# Fitting a minibinder to a competence transcription factor

The target is a competence transcription factor from Planococcaceae, or possibly one domain of it. The site combines several strands with neighboring loops that carry aromatic and charged side chains.

Target sequence: MENYDDNLLDRSVLFVENYFEKDKKSEITTKDGVFYSRHSVLTLIDKTCMMFASTYEGRVKATRHNLKQHKKTTLLISEDGLAAYPTKSPDHPDCVWIFNHHYRLETIAPNRTRIFFDEFKVSTEVNVSIGILQKQRSRMYEMIYYYSNVREKHKS

Starting binder, 73 residues long: SAEERYEELNREFFEMKRNRPAEESDEDFIRRIRKIMDEIRELLAMGEFDAEEQETANPNLDLMERIIRELRA

The predicted pose of the binder on its target:
């Protein structure tokens, strides 16, 4: 499919994960297909954050401070709701970043869960429990809600 | 070519990881992963990979090793 090297992550992205081919360090699965980037997952996320006047590190630090999410910290990339959470520590090679879309979850085994983005006929399996994914999703929504309230209070 | 064979093995690994049968035992899955790891290591040992290709393949092997360790924990 298409090269993603100059593209930024956007609302079409369902999930992103590490990949291991020459010039393909990340795989980006979108509603429109699967794409590859020569940038690592975190580099691609950071580049996307910079288009919204911040950095990955800066956004993580803010959410750790404001919401006390110290591990597997969720990420708000843009104020219009471009957001994601990691399934594992971001430095873990099996970490998958799940973006803010409707999906359903099915337990395959205690530490294996399948994620179905039914609207787009895409699914994937991650090596974490359904409880971990539910907690991460809840933390992502709490983050989105928190920053939405901050913006409402300062709206002029 | 060695690069083409590596890409086939990597795609096979990702398909296995993403679509693992629910009834497959951890030992059978580990056996399948190890078979892929052995083939990748054989390609690396042949010396046909440049530095960038080695830098690509080695982290993939690390991922596979971590999955095996986590399944056995």

Nothing here is measured: all structures and outcomes come from computational prediction. Each step mutates the working design, the best binder so far, and is judged against it.

## The aromatic loop and its surroundings

Problem 1. Binder Asn10, in helix 1, hydrogen-bonds to target Tyr19 and Glu21. What does p.Asn10Tyr do?

Solution. Predicted affinity decreases sharply, and the binder can no longer be placed with confidence. A bulky ring probably cannot reproduce the small amide's hydrogen bonding.

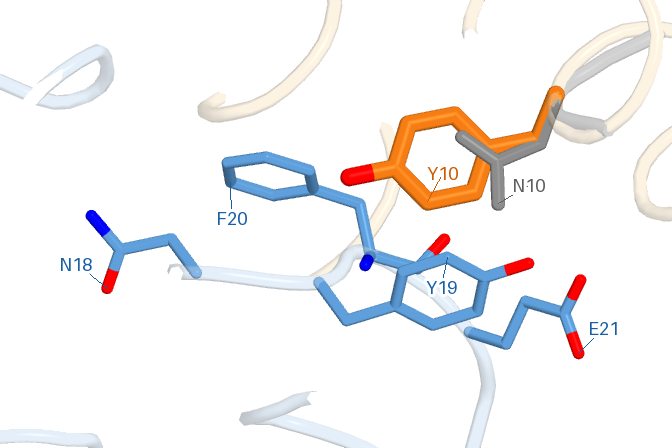
The p.Asn10Tyr variant on the earlier pose, with the old side chain gray, the new one orange and target Tyr19, Phe20 and Glu21 blue. Throughout, dashed lines are the polar contacts of just the one model drawn; some don't hold up in repeat predictions, and the text doesn't count them.

Problem 2. Binder Leu63, in helix 3, rests against target Phe20, Pro93 and Asp94. How does p.Leu63Trp fare?

Solution. It underperforms badly in silico, with no reliable bound arrangement. Tryptophan may be too large for this space between two target loops.

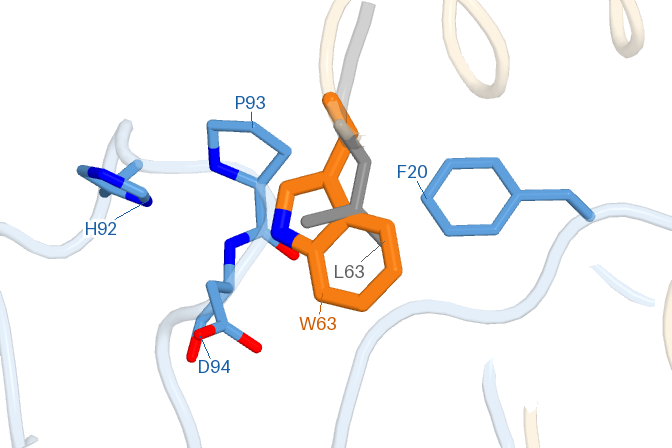
The p.Leu63Trp variant on the earlier pose, with target Phe20, Pro93 and Asp94.

Problem 3. Binder Glu53, in helix 3, only grazes target Lys22. What follows from p.Glu53Asp?

Solution. The mutation is expected to reduce affinity greatly, and the binder's placement becomes uncertain. Aspartate keeps the charge with less reach, but so faint a contact hardly explains the loss.

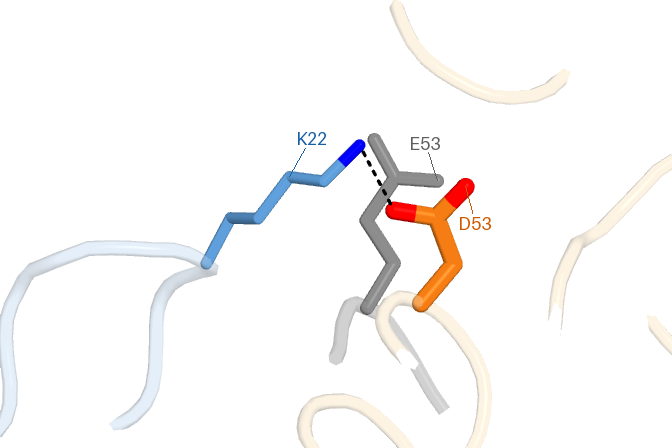
Binder p.Glu53Asp beside target Lys22.

Problem 4. Binder Leu63 lies against target Phe20, Pro93 and Asp94. What about p.Leu63Val?

Solution. Predicted affinity decreases steeply, and no convincing complex emerges. Valine is shorter and less suited to helices. Taken with the tryptophan result, this suggests a space that fits leucine's size and shape.

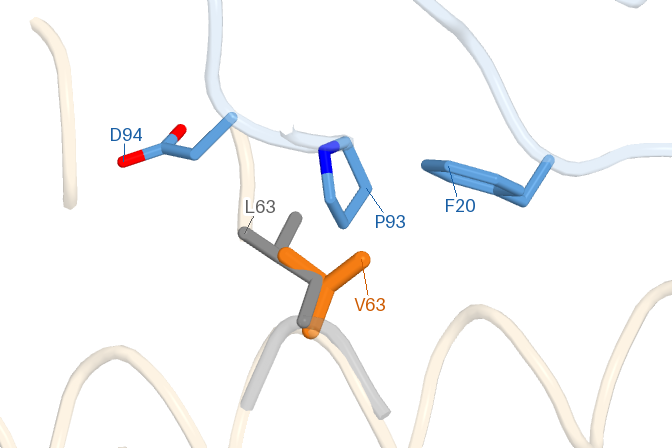
Binder p.Leu63Val with target Phe20, Pro93 and Asp94.

Problem 5. Binder Glu3, early in helix 1, makes marginal contact with target Lys22. What is the effect of p.Glu3Tyr?

Solution. It is expected to enhance affinity greatly and joins the working design. Tyr3 lies against target Lys22 and hydrogen-bonds to its backbone, plausibly anchoring the loop. Binder Glu53 also gains a salt bridge to that lysine, while binder Arg20 loses a backbone hydrogen bond to target Arg112.

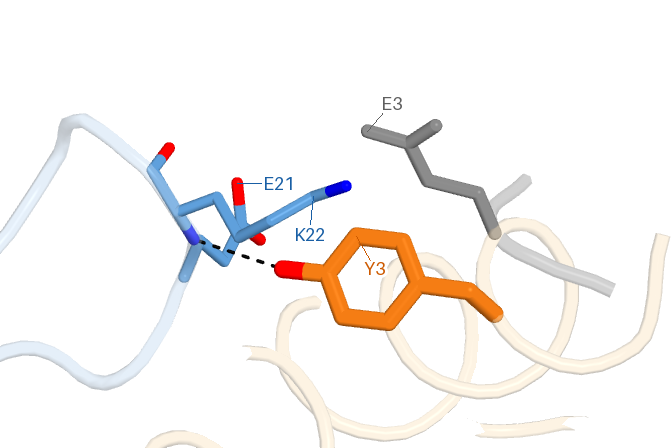
Binder p.Glu3Tyr with target Glu21 and Lys22.

Problem 6. Binder Asn10 still hydrogen-bonds to target Tyr19 and Glu21. How does p.Asn10Leu compare?

Solution. It underperforms severely in silico, leaving the binding geometry unresolved. Leucine is close in size, but its side chain cannot hydrogen-bond, so polarity appears to matter here.

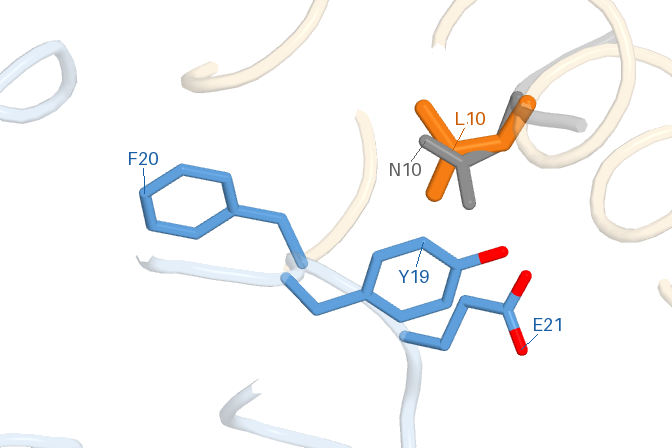
Binder p.Asn10Leu with target Tyr19, Phe20 and Glu21.

## The strands and adjoining loops

Problem 7. Binder Arg20, in a loop, leans on target Arg112 despite their shared charge. What does p.Arg20Gln do?

Solution. Predicted affinity decreases sharply, with no dependable placement. Arginines can stack their flat charged groups, so the contact may be worth more than the repulsion costs.

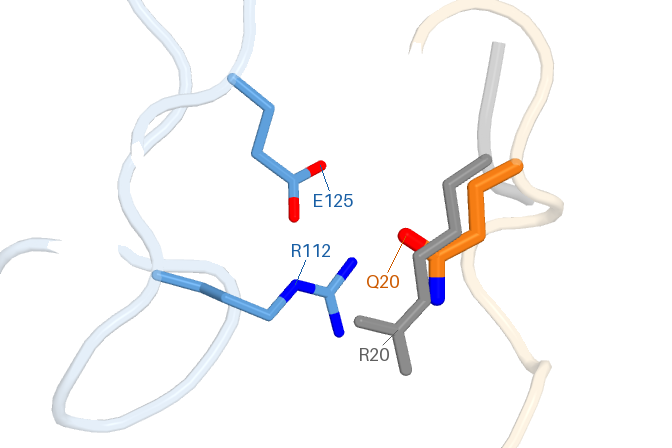
The p.Arg20Gln variant on the earlier pose, with target Arg112 and Glu125.

Problem 8. In the working design, Ile67 of helix 3 touches target Asp94. What follows from p.Ile67Val?

Solution. This step is expected to reduce affinity greatly. Val67 keeps no consistent target contact, and binder Thr56 loses a hydrogen bond to target Lys25. Isoleucine's extra carbon may help seat the helix.

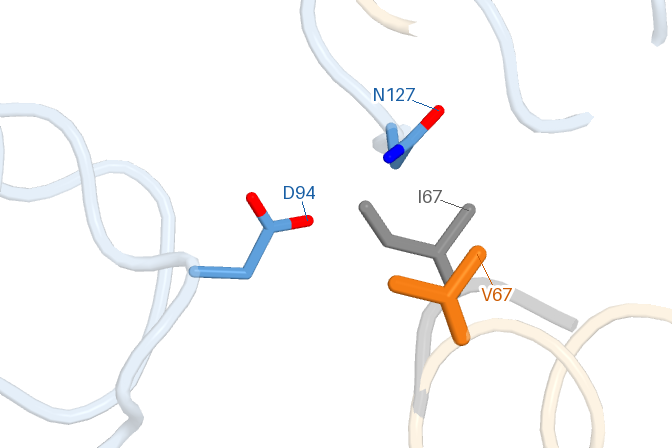
Binder p.Ile67Val with target Asp94 and Asn127.

Problem 9. Binder Asn10 hydrogen-bonds to target Tyr19 and Glu21, while binder loop residue Pro21 brushes target Arg112. How do p.Asn10Tyr and p.Pro21Trp fare together?

Solution. The pair underperforms badly in silico and yields no trustworthy complex. Step 1 suggests that Tyr10 could suffice to explain this, leaving the tryptophan's effect unknown.

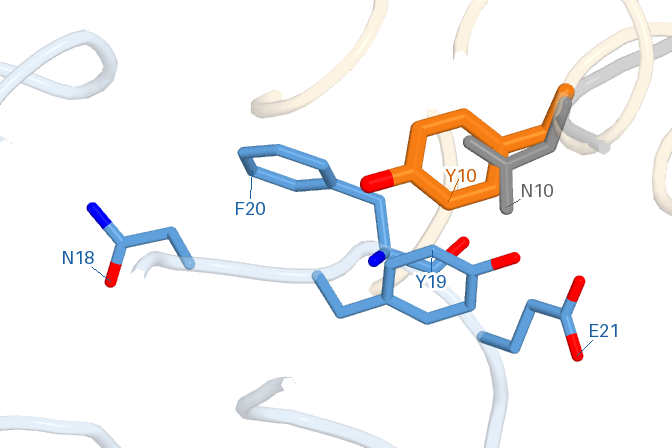
Binder p.Asn10Tyr on the earlier pose, with target Tyr19, Phe20 and Glu21.

Problem 10. Binder Asn60, in helix 3, sits against target Phe20. What does p.Asn60Lys do?

Solution. Predicted affinity is about unchanged, so Asn60 stays. Lys60 still meets the ring, perhaps because its hydrocarbon stem is an adequate substitute. Binder Asn10 gains a hydrogen bond to the target Tyr19 backbone, but losses elsewhere, including binder Arg18's backbone bond to target Arg114, may offset it.

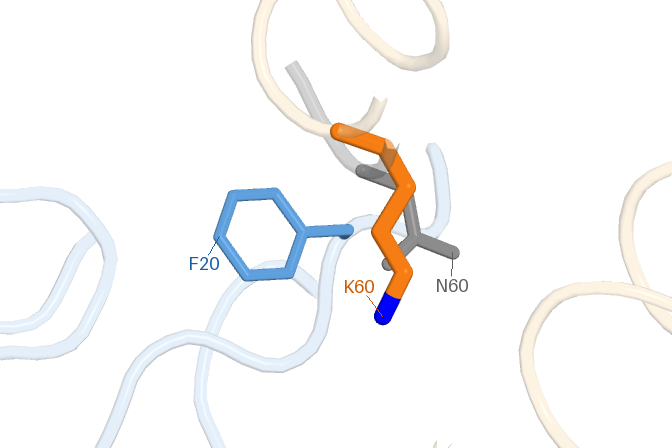
Binder p.Asn60Lys beside target Phe20.

Problem 11. Binder Lys17, in helix 1, forms a salt bridge with target Glu17. What is the effect of p.Lys17Asn?

Solution. Predicted affinity decreases steeply, and the binder's position is left in doubt. A short, neutral amide cannot form a salt bridge, which probably matters beside this acidic patch.

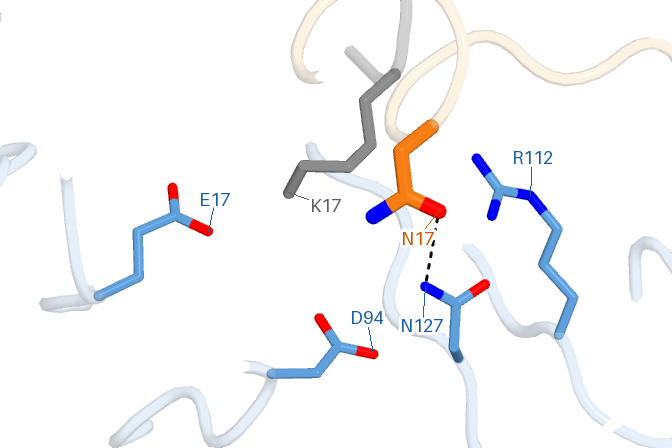
Binder p.Lys17Asn with target Glu17, Asp94, Arg112 and Asn127.

Problem 12. Binder Phe14, in helix 1, contacts target Tyr19 and Phe20. Binder Arg66, in helix 3, contacts target His92 and Pro93. What happens with p.Phe14Ile and p.Arg66Thr together?

Solution. The pair outperforms the working design in silico, and both mutations are kept. Ile14 retains only target Tyr19, and Thr66 scarcely reaches target His92 and Pro93. Smaller side chains might let the helices settle more comfortably, but the contacts do not explain the gain, and neither mutation can be credited alone.

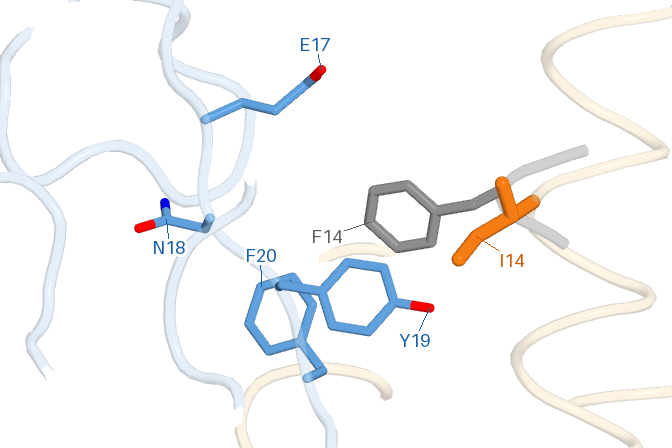
Binder p.Phe14Ile with target Glu17, Asn18, Tyr19 and Phe20.

## The charged rim

Problem 13. Binder Glu7, in helix 1, touches the like-charged target Glu21. Binder Glu70, in helix 3, has a salt bridge to target Lys88 and a hydrogen bond to target His92, but lies near target Asp94. How do p.Glu7Arg and p.Glu70His fare together?

Solution. Predicted affinity holds roughly level, and neither is kept. The binder shifts. Arg7 forms a salt bridge with target Glu21 but lies near the positive target Lys24, while His70 moves to target Asn111 and Asn127. Binder Asn10 loses its bond to target Glu21, and binder Arg20 leaves target Arg112. New contacts, including a salt bridge from binder Glu52 to target Lys25, may compensate.

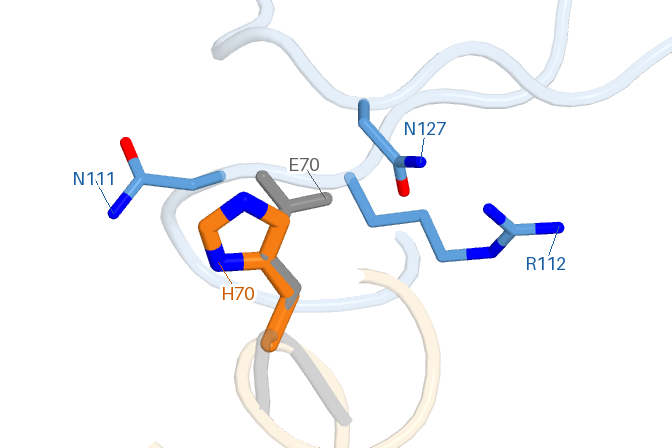
Binder p.Glu70His with target Asn111, Arg112 and Asn127, the old binder laid onto the new pose.

Problem 14. Binder Glu52, in helix 3, touches target Lys22 near the negative target Asp23. What does p.Glu52Lys do?

Solution. It performs comparably in silico and is not adopted. Lys52 forms a salt bridge with target Asp23 and still touches target Lys22. With both charges nearby, reversal may simply trade one favorable neighbor for another.

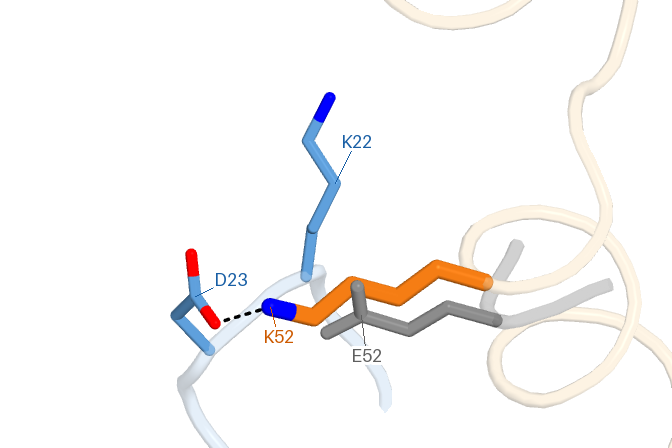
Binder p.Glu52Lys with target Lys22 and Asp23.

## Around target Phe20 and Pro93

Problem 15. Binder Asn60 still presents its amide to target Phe20. What follows from p.Asn60Leu?

Solution. Predicted affinity increases, and Leu60 enters the working design. It meets the same ring, which probably suits a nonpolar partner better than asparagine or lysine. Binder Asn10 gains contact with target Phe20, binder Thr66 with target Pro93, and binder Lys17 forms a salt bridge with target Asp94. Binder Ile14 loses target Tyr19.

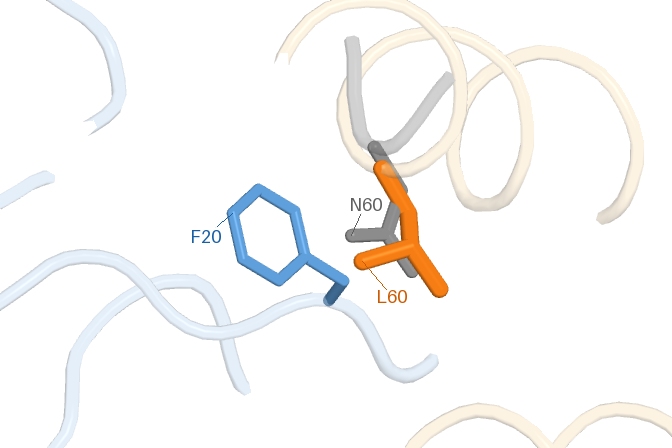
Binder p.Asn60Leu beside target Phe20.

Problem 16. Binder Asn10 now touches target Phe20 and hydrogen-bonds to target Glu21. How does p.Asn10Tyr fare in this setting?

Solution. It underperforms in silico. This time its contacts are resolved: Tyr10 lies along target Tyr19, Phe20 and Glu21 and hydrogen-bonds to the Phe20 backbone. However, the bond to Glu21 disappears, and binder Arg18 loses its salt bridge to target Glu17 and backbone bond to target Arg114. The ring seems to cost more than it adds.

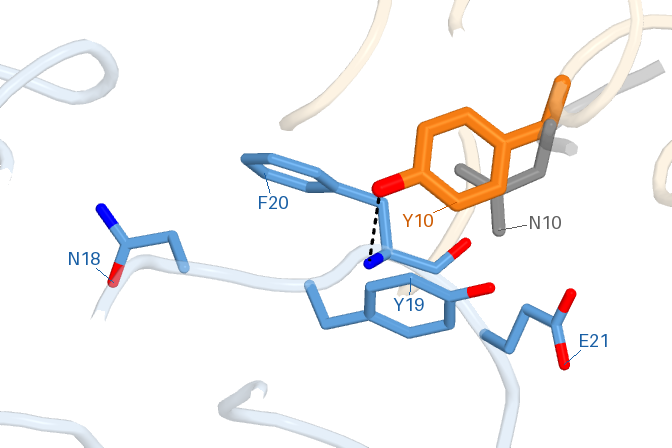
Binder p.Asn10Tyr with target Asn18, Tyr19, Phe20 and Glu21.

Problem 17. Binder Thr66 rests on target Pro93. What does p.Thr66Met do?

Solution. It is expected to reduce affinity. Met66 reaches target His92 as well as Pro93, so lost contact is not the explanation. Restraining a long, flexible side chain may carry a cost.

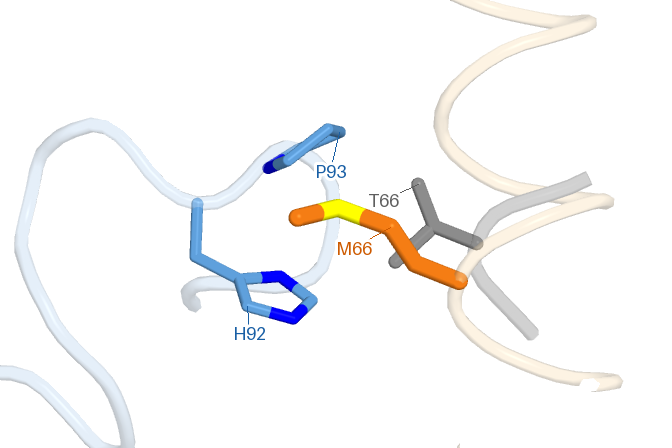
Binder p.Thr66Met with target His92 and Pro93.

Problem 18. Binder Pro59, in helix 3, lies against target Phe20. How does p.Pro59Asn compare?

Solution. Predicted affinity hardly changes, so Pro59 stays. Asn59 keeps the ring contact, suggesting that proline is not essential. Among other adjustments, binder Asp50 gains a salt bridge to target Lys22, and binder Asn10 loses contact with target Phe20.

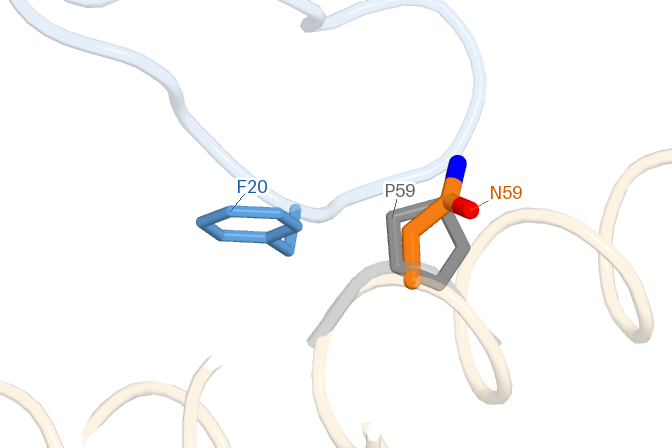
Binder p.Pro59Asn beside target Phe20.

## The whole interface

The best design carries p.Glu3Tyr, p.Phe14Ile, p.Asn60Leu and p.Arg66Thr. It far outperforms the start in silico, and its interface is confidently predicted.

Final sequence: SAYERYEELNREFIEMKRNRPAEESDEDFIRRIRKIMDEIRELLAMGEFDAEEQETANPLLDLMETIIRELRA

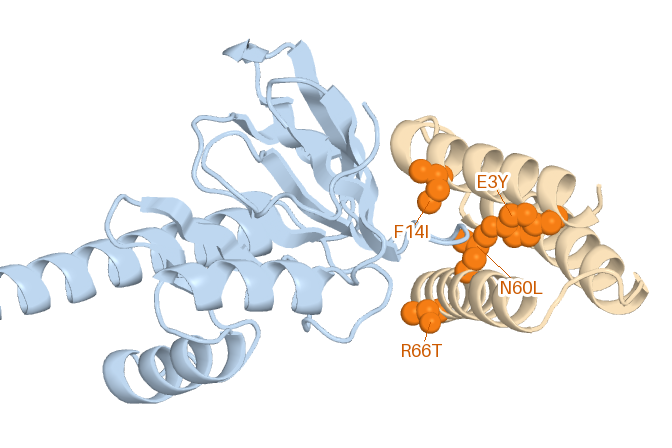
The final complex, with the target pale blue, the binder pale orange and side chains that differ from the start as orange spheres.

The predictions favor a binder that holds the target loop from Phe20 to Lys22 with two helices. Helix 3 surrounds target Phe20 with binder Thr56, Pro59, Leu60 and Leu63, and leucine is the best residue tried at both 60 and 63. Helix 1 supplies hydrogen bonds, from Tyr3 and Tyr6 to the loop's backbone and from the compact Asn10 to target Glu21.

Around this center, the predictions favor keeping binder Lys17 near the target's acidic residues, Arg20 against target Arg112, and Glu53 within reach of target Lys22. Binder Arg11, Arg18 and Glu70 add modelled salt bridges, though none is tested alone. Binder Ile14 and Thr66 are favored as a pair.

On the binder, the predictions argue against tyrosine or leucine at 10, tryptophan or valine at 63, methionine at 66, neutral amides at 17 or 20, and shorter side chains at 53 or 67. The charge reversals tried at the rim create new salt bridges without a clear gain in predicted affinity.